# Side-chain swaps in a minibinder for a RimJ/RimL acetyltransferase

The target is a RimJ/RimL family N-acetyltransferase from Sinobacterium caligoides. Its binding site spans helices, strands and loops, mixing nonpolar and charged side chains.

Target sequence: MRCREARLEDAVAVLQLFHKLDVESDYMLFEPGERTTTVCEQEAIIRSFTQDTTKRMFVAEDGQQICGLCILQGGSLNRNKHVASLVIGVEKAYWRSGVGSLLMDTILSIAEAAAITRLELTVHSTNARAVKLYQRFGFVIEGERRGSINLEGTRVDEYYMARLSPAVASA

Starting binder, 85 residues: GLSREERRRRLARRLRRIRRNFKRIFRFFSEEELEEIFLSDDFFDKLIGFIFQVEFFEPKNLSPEEWKRLQEFRRLVREYYELSQ

Predicted complex (target, then binder):
């Protein structure tokens, strides 16, 4: 199990992972069949990440299989370049395999190297597995976005969560 | 039928109109920056990457009309790319 930066040749596998996440997870915005991204577009997305230092895309691989990814997007302005948003997605077959922790370790290492001192995310309040992972890595719930998701006729809340580096917390 | 170059000019005008109608989504690009991007060799990567960013990090903040405009923009970027090949 290994985490590395996404490459152009990963486009098909990354797109396949997104399609799996759309089907397996109630936590993706796209319903199954709504994602129309072509392989050519997925390649363009990956290239755009290699050309812009404010955003990073990493994959978790098990042999030849891409089983998870994370996306880190930082600010481009002096007032917000210390902040990044993140998203983590893990294929259901790899839940409880340490993939989420591997991706999070990678994100924290990158954030430190890039002088990013605040990491933030949103997560469904009902996604206990993800909330527990984030809390284990020092994320704190900062707010609740009540009823923001309609999931099969049920309103679902979201948490806003963030992690501050120790240096910023002491200032 | 329109010539390939005329189609390119029409697409560029449509994209600028979308920009004006969609300030919130495109607040990161001035009209000049957007035009410069369309003239660059990597416009497809930049614009498709931007659309992905909006879809992935800001989808909850889009009205149905804004979502429709974003998909129209994606279609126009794709068409423009095909014409530039």
């Amino acid at each position: 199990m290994r985490c590395r930066e996404a490459r152009l040749e990963d486009a098909v596998a990354v797109l396949q992972l997104f399609h799996k996440l759309d089907v397996e997870s109630d936590y993706m915005l796209f319903e199954p069949g709504e994602r129309t991204t072509t392989v050519c577009e997925q390649e363009a997305i990956i290239r755009s990440f290699t050309q812009d230092t404010t955003k990073r895309m990493f994959v978790a691989e098990d042999g030849q299989q891409i089983c998870g990814l994370c996306i880190l997007q930082g600010g481009s302005l002096n007032r917000n370049k210390h902040v990044a948003s993140l998203v983590i997605g893990v294929e259901k077959a790899y839940w409880r395999s340490g993939v989420g922790s591997l991706l999070m370790d990678t994100i924290l290492s990158i954030a430190e190297a890039a002088a990013i001192t605040r990491l933030e995310l949103t997560v469904h309040s009902t996604n206990a597995r993800a909330v527990k992972l984030y809390q284990r890595f020092g994320f704190v719930i900062e707010g609740e976005r009540r009823g923001s998701i309609n999931l099969e006729g049920t309103r679902v809340d979201e948490y806003y969560m963030a992690r501050l580096s120790p240096a910023v917390a002491s200032a | 039928g329109l010539s390939r170059e005329e189609r390119r000019r029409r697409l560029a005008r449509r994209l600028r109109r979308i920009r004006r109608n969609f300030k919130r989504i495109f607040r990161f690009f001035s009209e000049e920056e957007l035009e410069e991007i369309f003239l660059s060799d990597d416009f497809f990567d930049k614009l498709i990457g931007f659309i992905f960013q909006v879809e992935f990090f800001e989808p909850k903040n889009l009205s149905p009309e804004e979502w429709k405009r974003l998909q129209e923009f994606r279609r126009l970027v794709r068409e423009y790319y095909e014409l530039s090949q």

All structures and outcomes here come from computation, with no affinity measured. Each trial modifies the current lead, initially the starting binder, and is compared with it. Swaps always name binder residues.

## Trial 1: F44L, F56Y, F57W

Problem: What happens with F44L, F56Y and F57W in helix 3?

Solution: The result is a large predicted loss. L44 gives up phenylalanine's contacts with target C40, E41 and A44. Y56 keeps target V87 but loses F18 and I71, perhaps because its hydroxyl suits that nonpolar patch poorly. W57 retains its predecessor's partners.

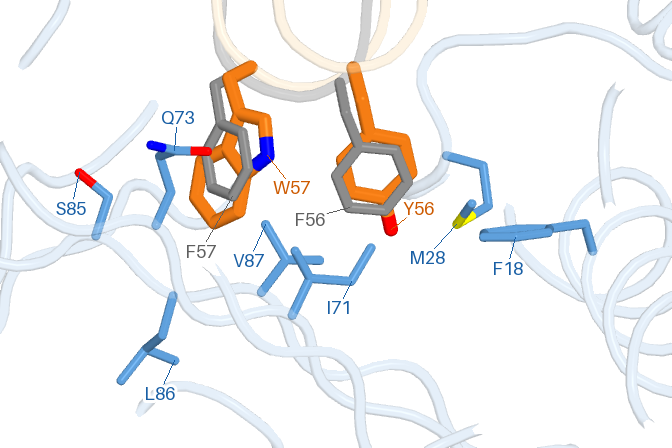
F57W and F56Y near target F18, I71 and V87, with old side chains gray, new ones orange and target residues blue. These views use one predicted model apiece and draw its polar contacts as dashes; only those that persist from model to model count as bonds in the text.

## Trial 2: I48P, K60R

Problem: How do I48P and K60R fare?

Solution: They are computed to be strongly unfavorable, and the binder cannot be placed reliably. I48 originally rests against target E41, A44 and I45, while K60 forms a salt bridge with target E158. Proline may disrupt helix 3, though neither swap is isolated.

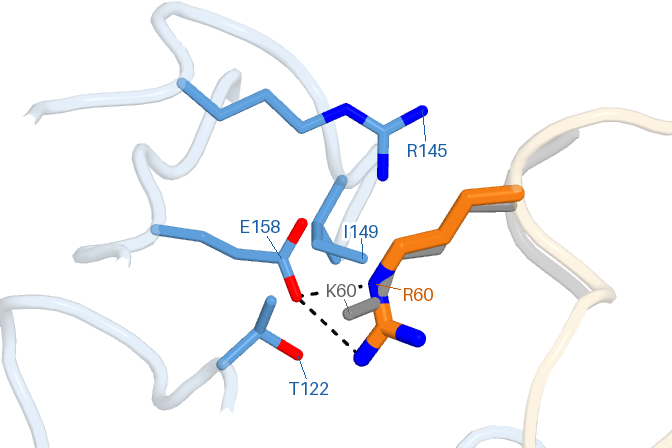
K60R near target T122, R145 and E158.

## Trial 3: F44A, D45W, F56Q

Problem: What follows from F44A, D45W and F56Q?

Solution: A predicted loss follows. Binder A44 has no lasting target contact, and polar Q56 only grazes target I71 and V87. W45 lies against target R47 and Q51 but forfeits aspartate's salt bridge and hydrogen bond to them.

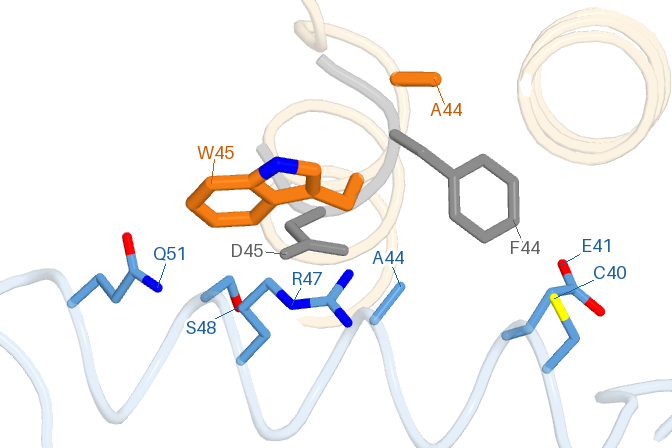
D45W and F44A near target C40, A44 and R47.

## Trial 4: F38L

Problem: Does F38L, in helix 2, matter?

Solution: It brings a predicted gain and becomes the current lead. Neither side chain holds a steady target contact, so the effect is presumably indirect. Binder R78 gains a hydrogen bond to target T36 while binder R74 loses its salt bridge to target E41, leaving no clear explanation.

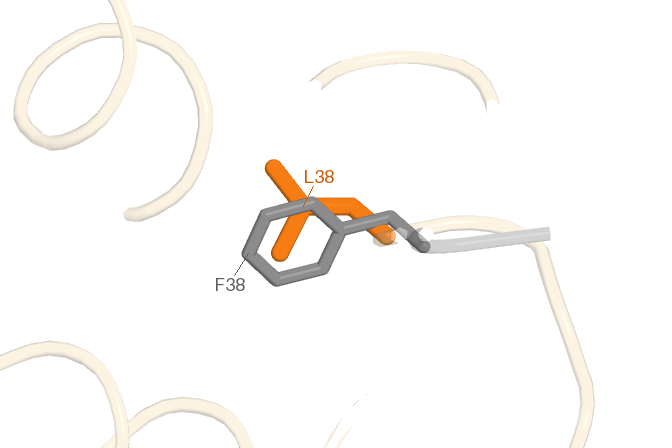
F38L, with no target residue close enough to draw.

## Trial 5: F44L, F57Y

Problem: What do F44L and F57Y do together?

Solution: The pair is computed to be highly unfavorable. L44 again loses the target helix around C40. Y57 keeps target I71, Q73 and V87 but drops S85. Thinner packing at either position could contribute.

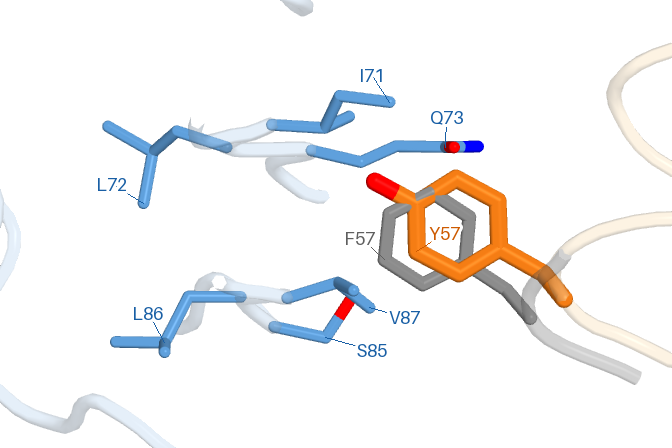
F57Y near target I71, Q73, S85 and V87.

## Trial 6: D45T, P59E, R78K

Problem: Where do D45T, P59E and R78K leave the design?

Solution: They are computed to be about neutral, so the current lead stays. T45 trades a salt bridge with target R47 for a hydrogen bond, and E59 still touches target L29. K78, in helix 4, loses hydrogen bonds to target T36 but preserves the charge pairing with target E41.

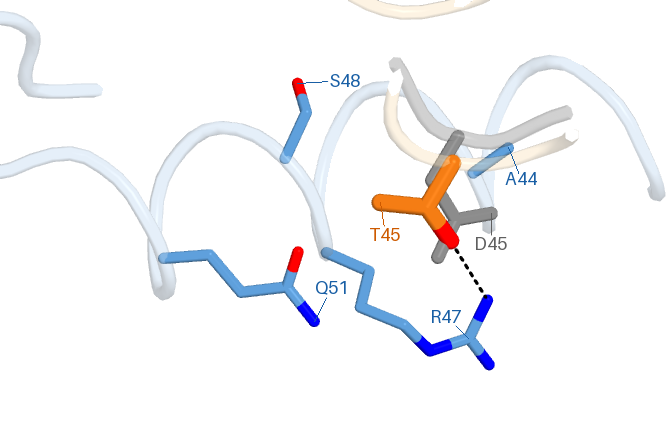
D45T near target R47 and S48.

## Trial 7: I48M, F56M, N61D

Problem: How does helix 3 respond to I48M, F56M and N61D?

Solution: The combination is computed to be favorable and becomes the current lead. D61 forms a salt bridge with target R145, which asparagine only brushed. Flexible, nonpolar M56 preserves contact with target F18, I71 and V87, while M48 keeps target E41 and A44 but loses I45. The new charge pair may help, but its share is unknown.

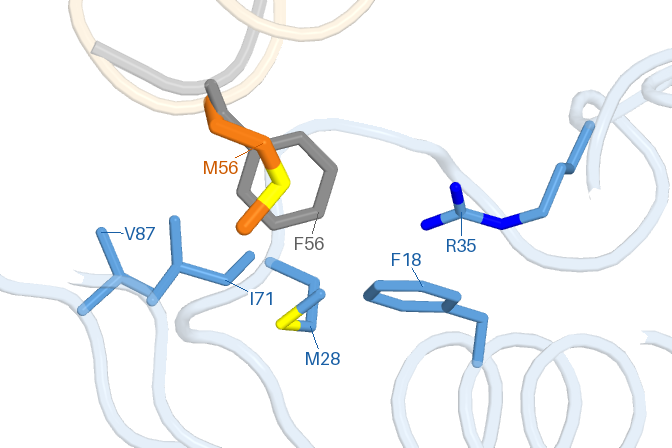
F56M near target F18, I71 and V87.

## Trial 8: F52L, E55R

Problem: What comes of F52L with E55R?

Solution: The predicted loss is large. F52 reaches target F18, I45, F49, M57 and I71, whereas the smaller leucine keeps only I45 and F49, plausibly underfilling this nonpolar pocket. Binder position 55 reverses charge but stays against target F30.

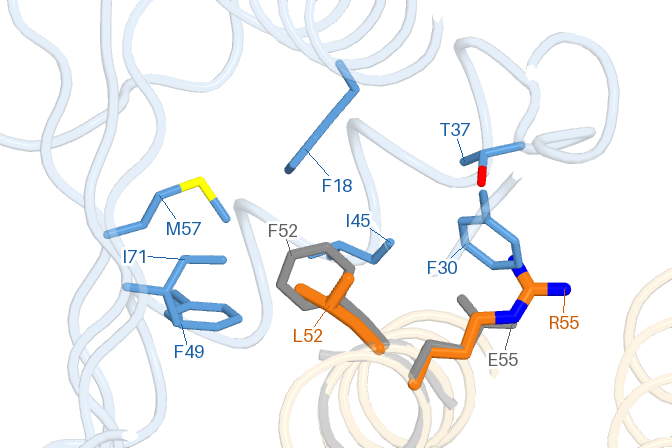
F52L and E55R near target F18, F30, I45 and F49.

## Trial 9: E55M, K60R

Problem: What is the effect of E55M and K60R?

Solution: These swaps are computed to be unfavorable. M55 maintains contact with target F30. R60 keeps the salt bridge to target E158 but loses lysine's contacts with target T122 and I149. It also sits near positively charged target R145, where repulsion may offset a new backbone hydrogen bond.

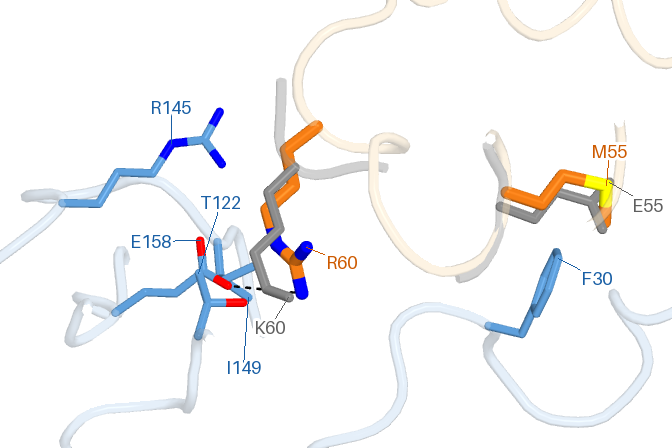
K60R and E55M near target F30, R145 and E158.

## Trial 10: F52Y, Q53A, F57I

Problem: How does the design take F52Y, Q53A and F57I?

Solution: It suffers a large predicted loss. A53 cannot make glutamine's hydrogen bonds to target K55 and Q73, and I57 loses the target strand at S85, L86 and V87. Y52 keeps its neighbors, though it brings a hydroxyl into nonpolar surroundings.

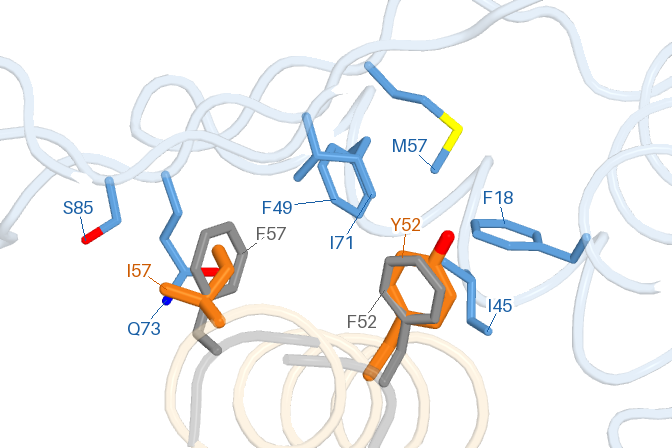
F52Y and F57I near target F18, F49, I71 and Q73.

## Trial 11: F44E, E55R, R78H

Problem: What results from F44E, E55R and R78H?

Solution: This set is computed to be strongly unfavorable, with no dependable binding arrangement to inspect. Binder F44 and R78 both meet target E41 in the current lead. Putting an acid at the first and a mostly uncharged histidine at the second could spoil that fit. E55R also reverses the charge beside target F30.

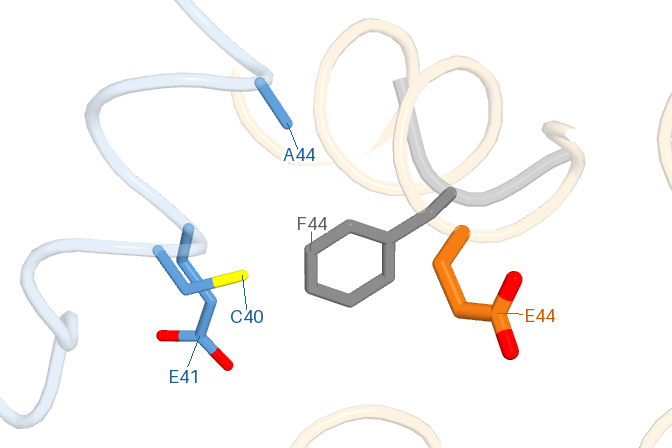
F44E near target C40, E41 and A44.

## Trial 12: D42E

Problem: Does the loop swap D42E make a difference?

Solution: The prediction is essentially unchanged, and the current lead remains. Aspartate only skims target Q51, and glutamate finds no lasting partner, suggesting a peripheral position.

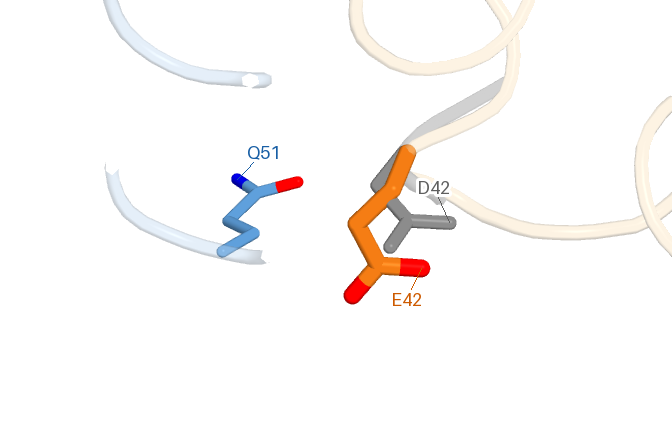
D42E near target Q51.

## Trial 13: M48L, K60L

Problem: How do M48L and K60L compare with the current lead?

Solution: They are computed to be roughly equivalent and are not kept. L48 covers target E41 and A44 as methionine does. L60 loses the salt bridge to target E158 and the hydrogen bond to T122, yet still lies against target I149 and E158 and adds a backbone hydrogen bond to R145. Charge here may be dispensable.

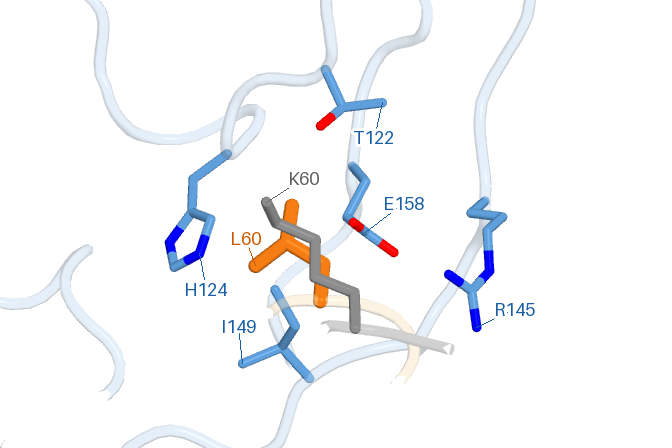
K60L near target R145, I149 and E158.

## Trial 14: P59G, L76A

Problem: What do P59G and L76A bring?

Solution: They bring a predicted gain and are carried forward. G59 has less contact with target L29 than proline, and binder position 76 in helix 4 has no steady target partner before or after. The contacts do not explain the gain, though removing proline might relax helix 3.

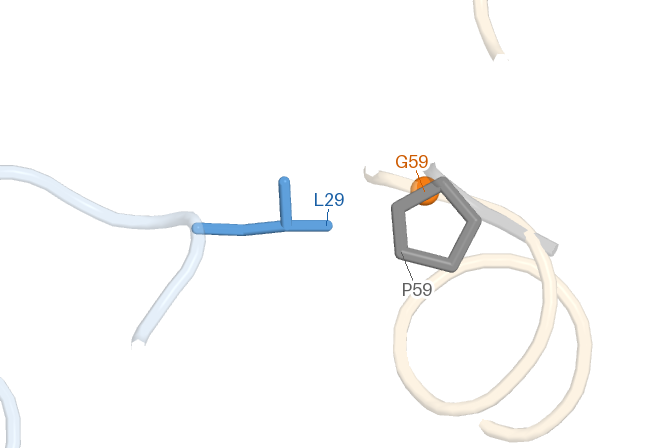
P59G near target L29.

## Trial 15: F44K, G59L

Problem: What happens with F44K and G59L?

Solution: A large predicted loss results. K44 abandons target C40, E41 and A44, forming no steady salt bridge despite the nearby acid. L59 adds contact with target L29 and F30, but the lost aromatic packing may matter more.

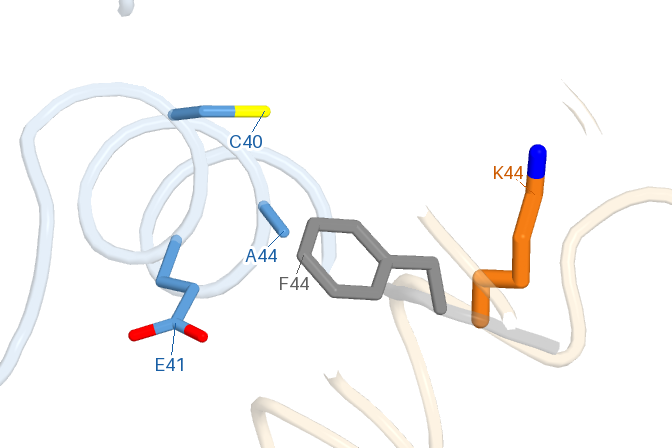
F44K near target C40, E41 and A44.

## The final design

The best design overall comes from trial 14. It carries F38L, I48M, F56M, P59G, N61D and L76A, a large predicted gain over the start, with a confidently modelled interface.

Final binder: GLSREERRRRLARRLRRIRRNFKRIFRFFSEEELEEILLSDDFFDKLMGFIFQVEMFEGKDLSPEEWKRLQEFRRAVREYYELSQ

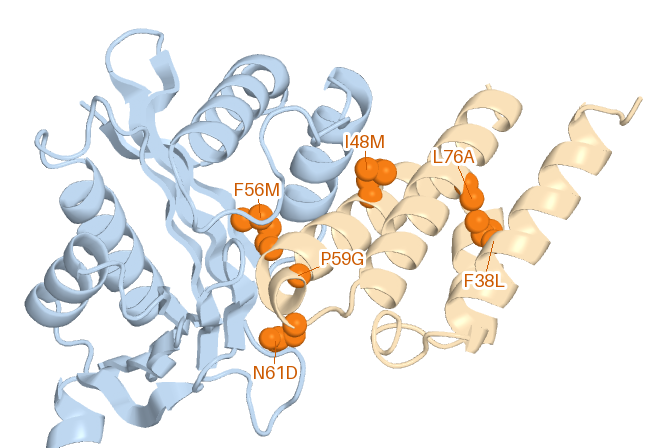
The final complex, with the target pale blue, the binder pale orange and side chains that differ from the start as orange spheres.

## What this target wants

The predictions favor a largely nonpolar face on binder helix 3: F44 against target C40, E41 and A44, F52 in the pocket around target F18 and F49, and F57 across the target strands at I71 and V87. Every trial replacing one of these phenylalanines gives a predicted loss, although always alongside other swaps. Binder position 48 accepts isoleucine, methionine or leucine, and position 56 accepts phenylalanine or methionine.

Around this core, the favored design pairs binder D45 with target R47, D61 with target R145, and R74 and R78 with target E41, while binder Q53 hydrogen-bonds to target K55 and Q73. Binder K60 meets target E158, though leucine also appears tolerated there.

With the same caution about combined swaps, the predictions argue against shrinking the aromatic anchors, adding polar groups to the core, and placing proline at binder position 48 or arginine at 55 or 60.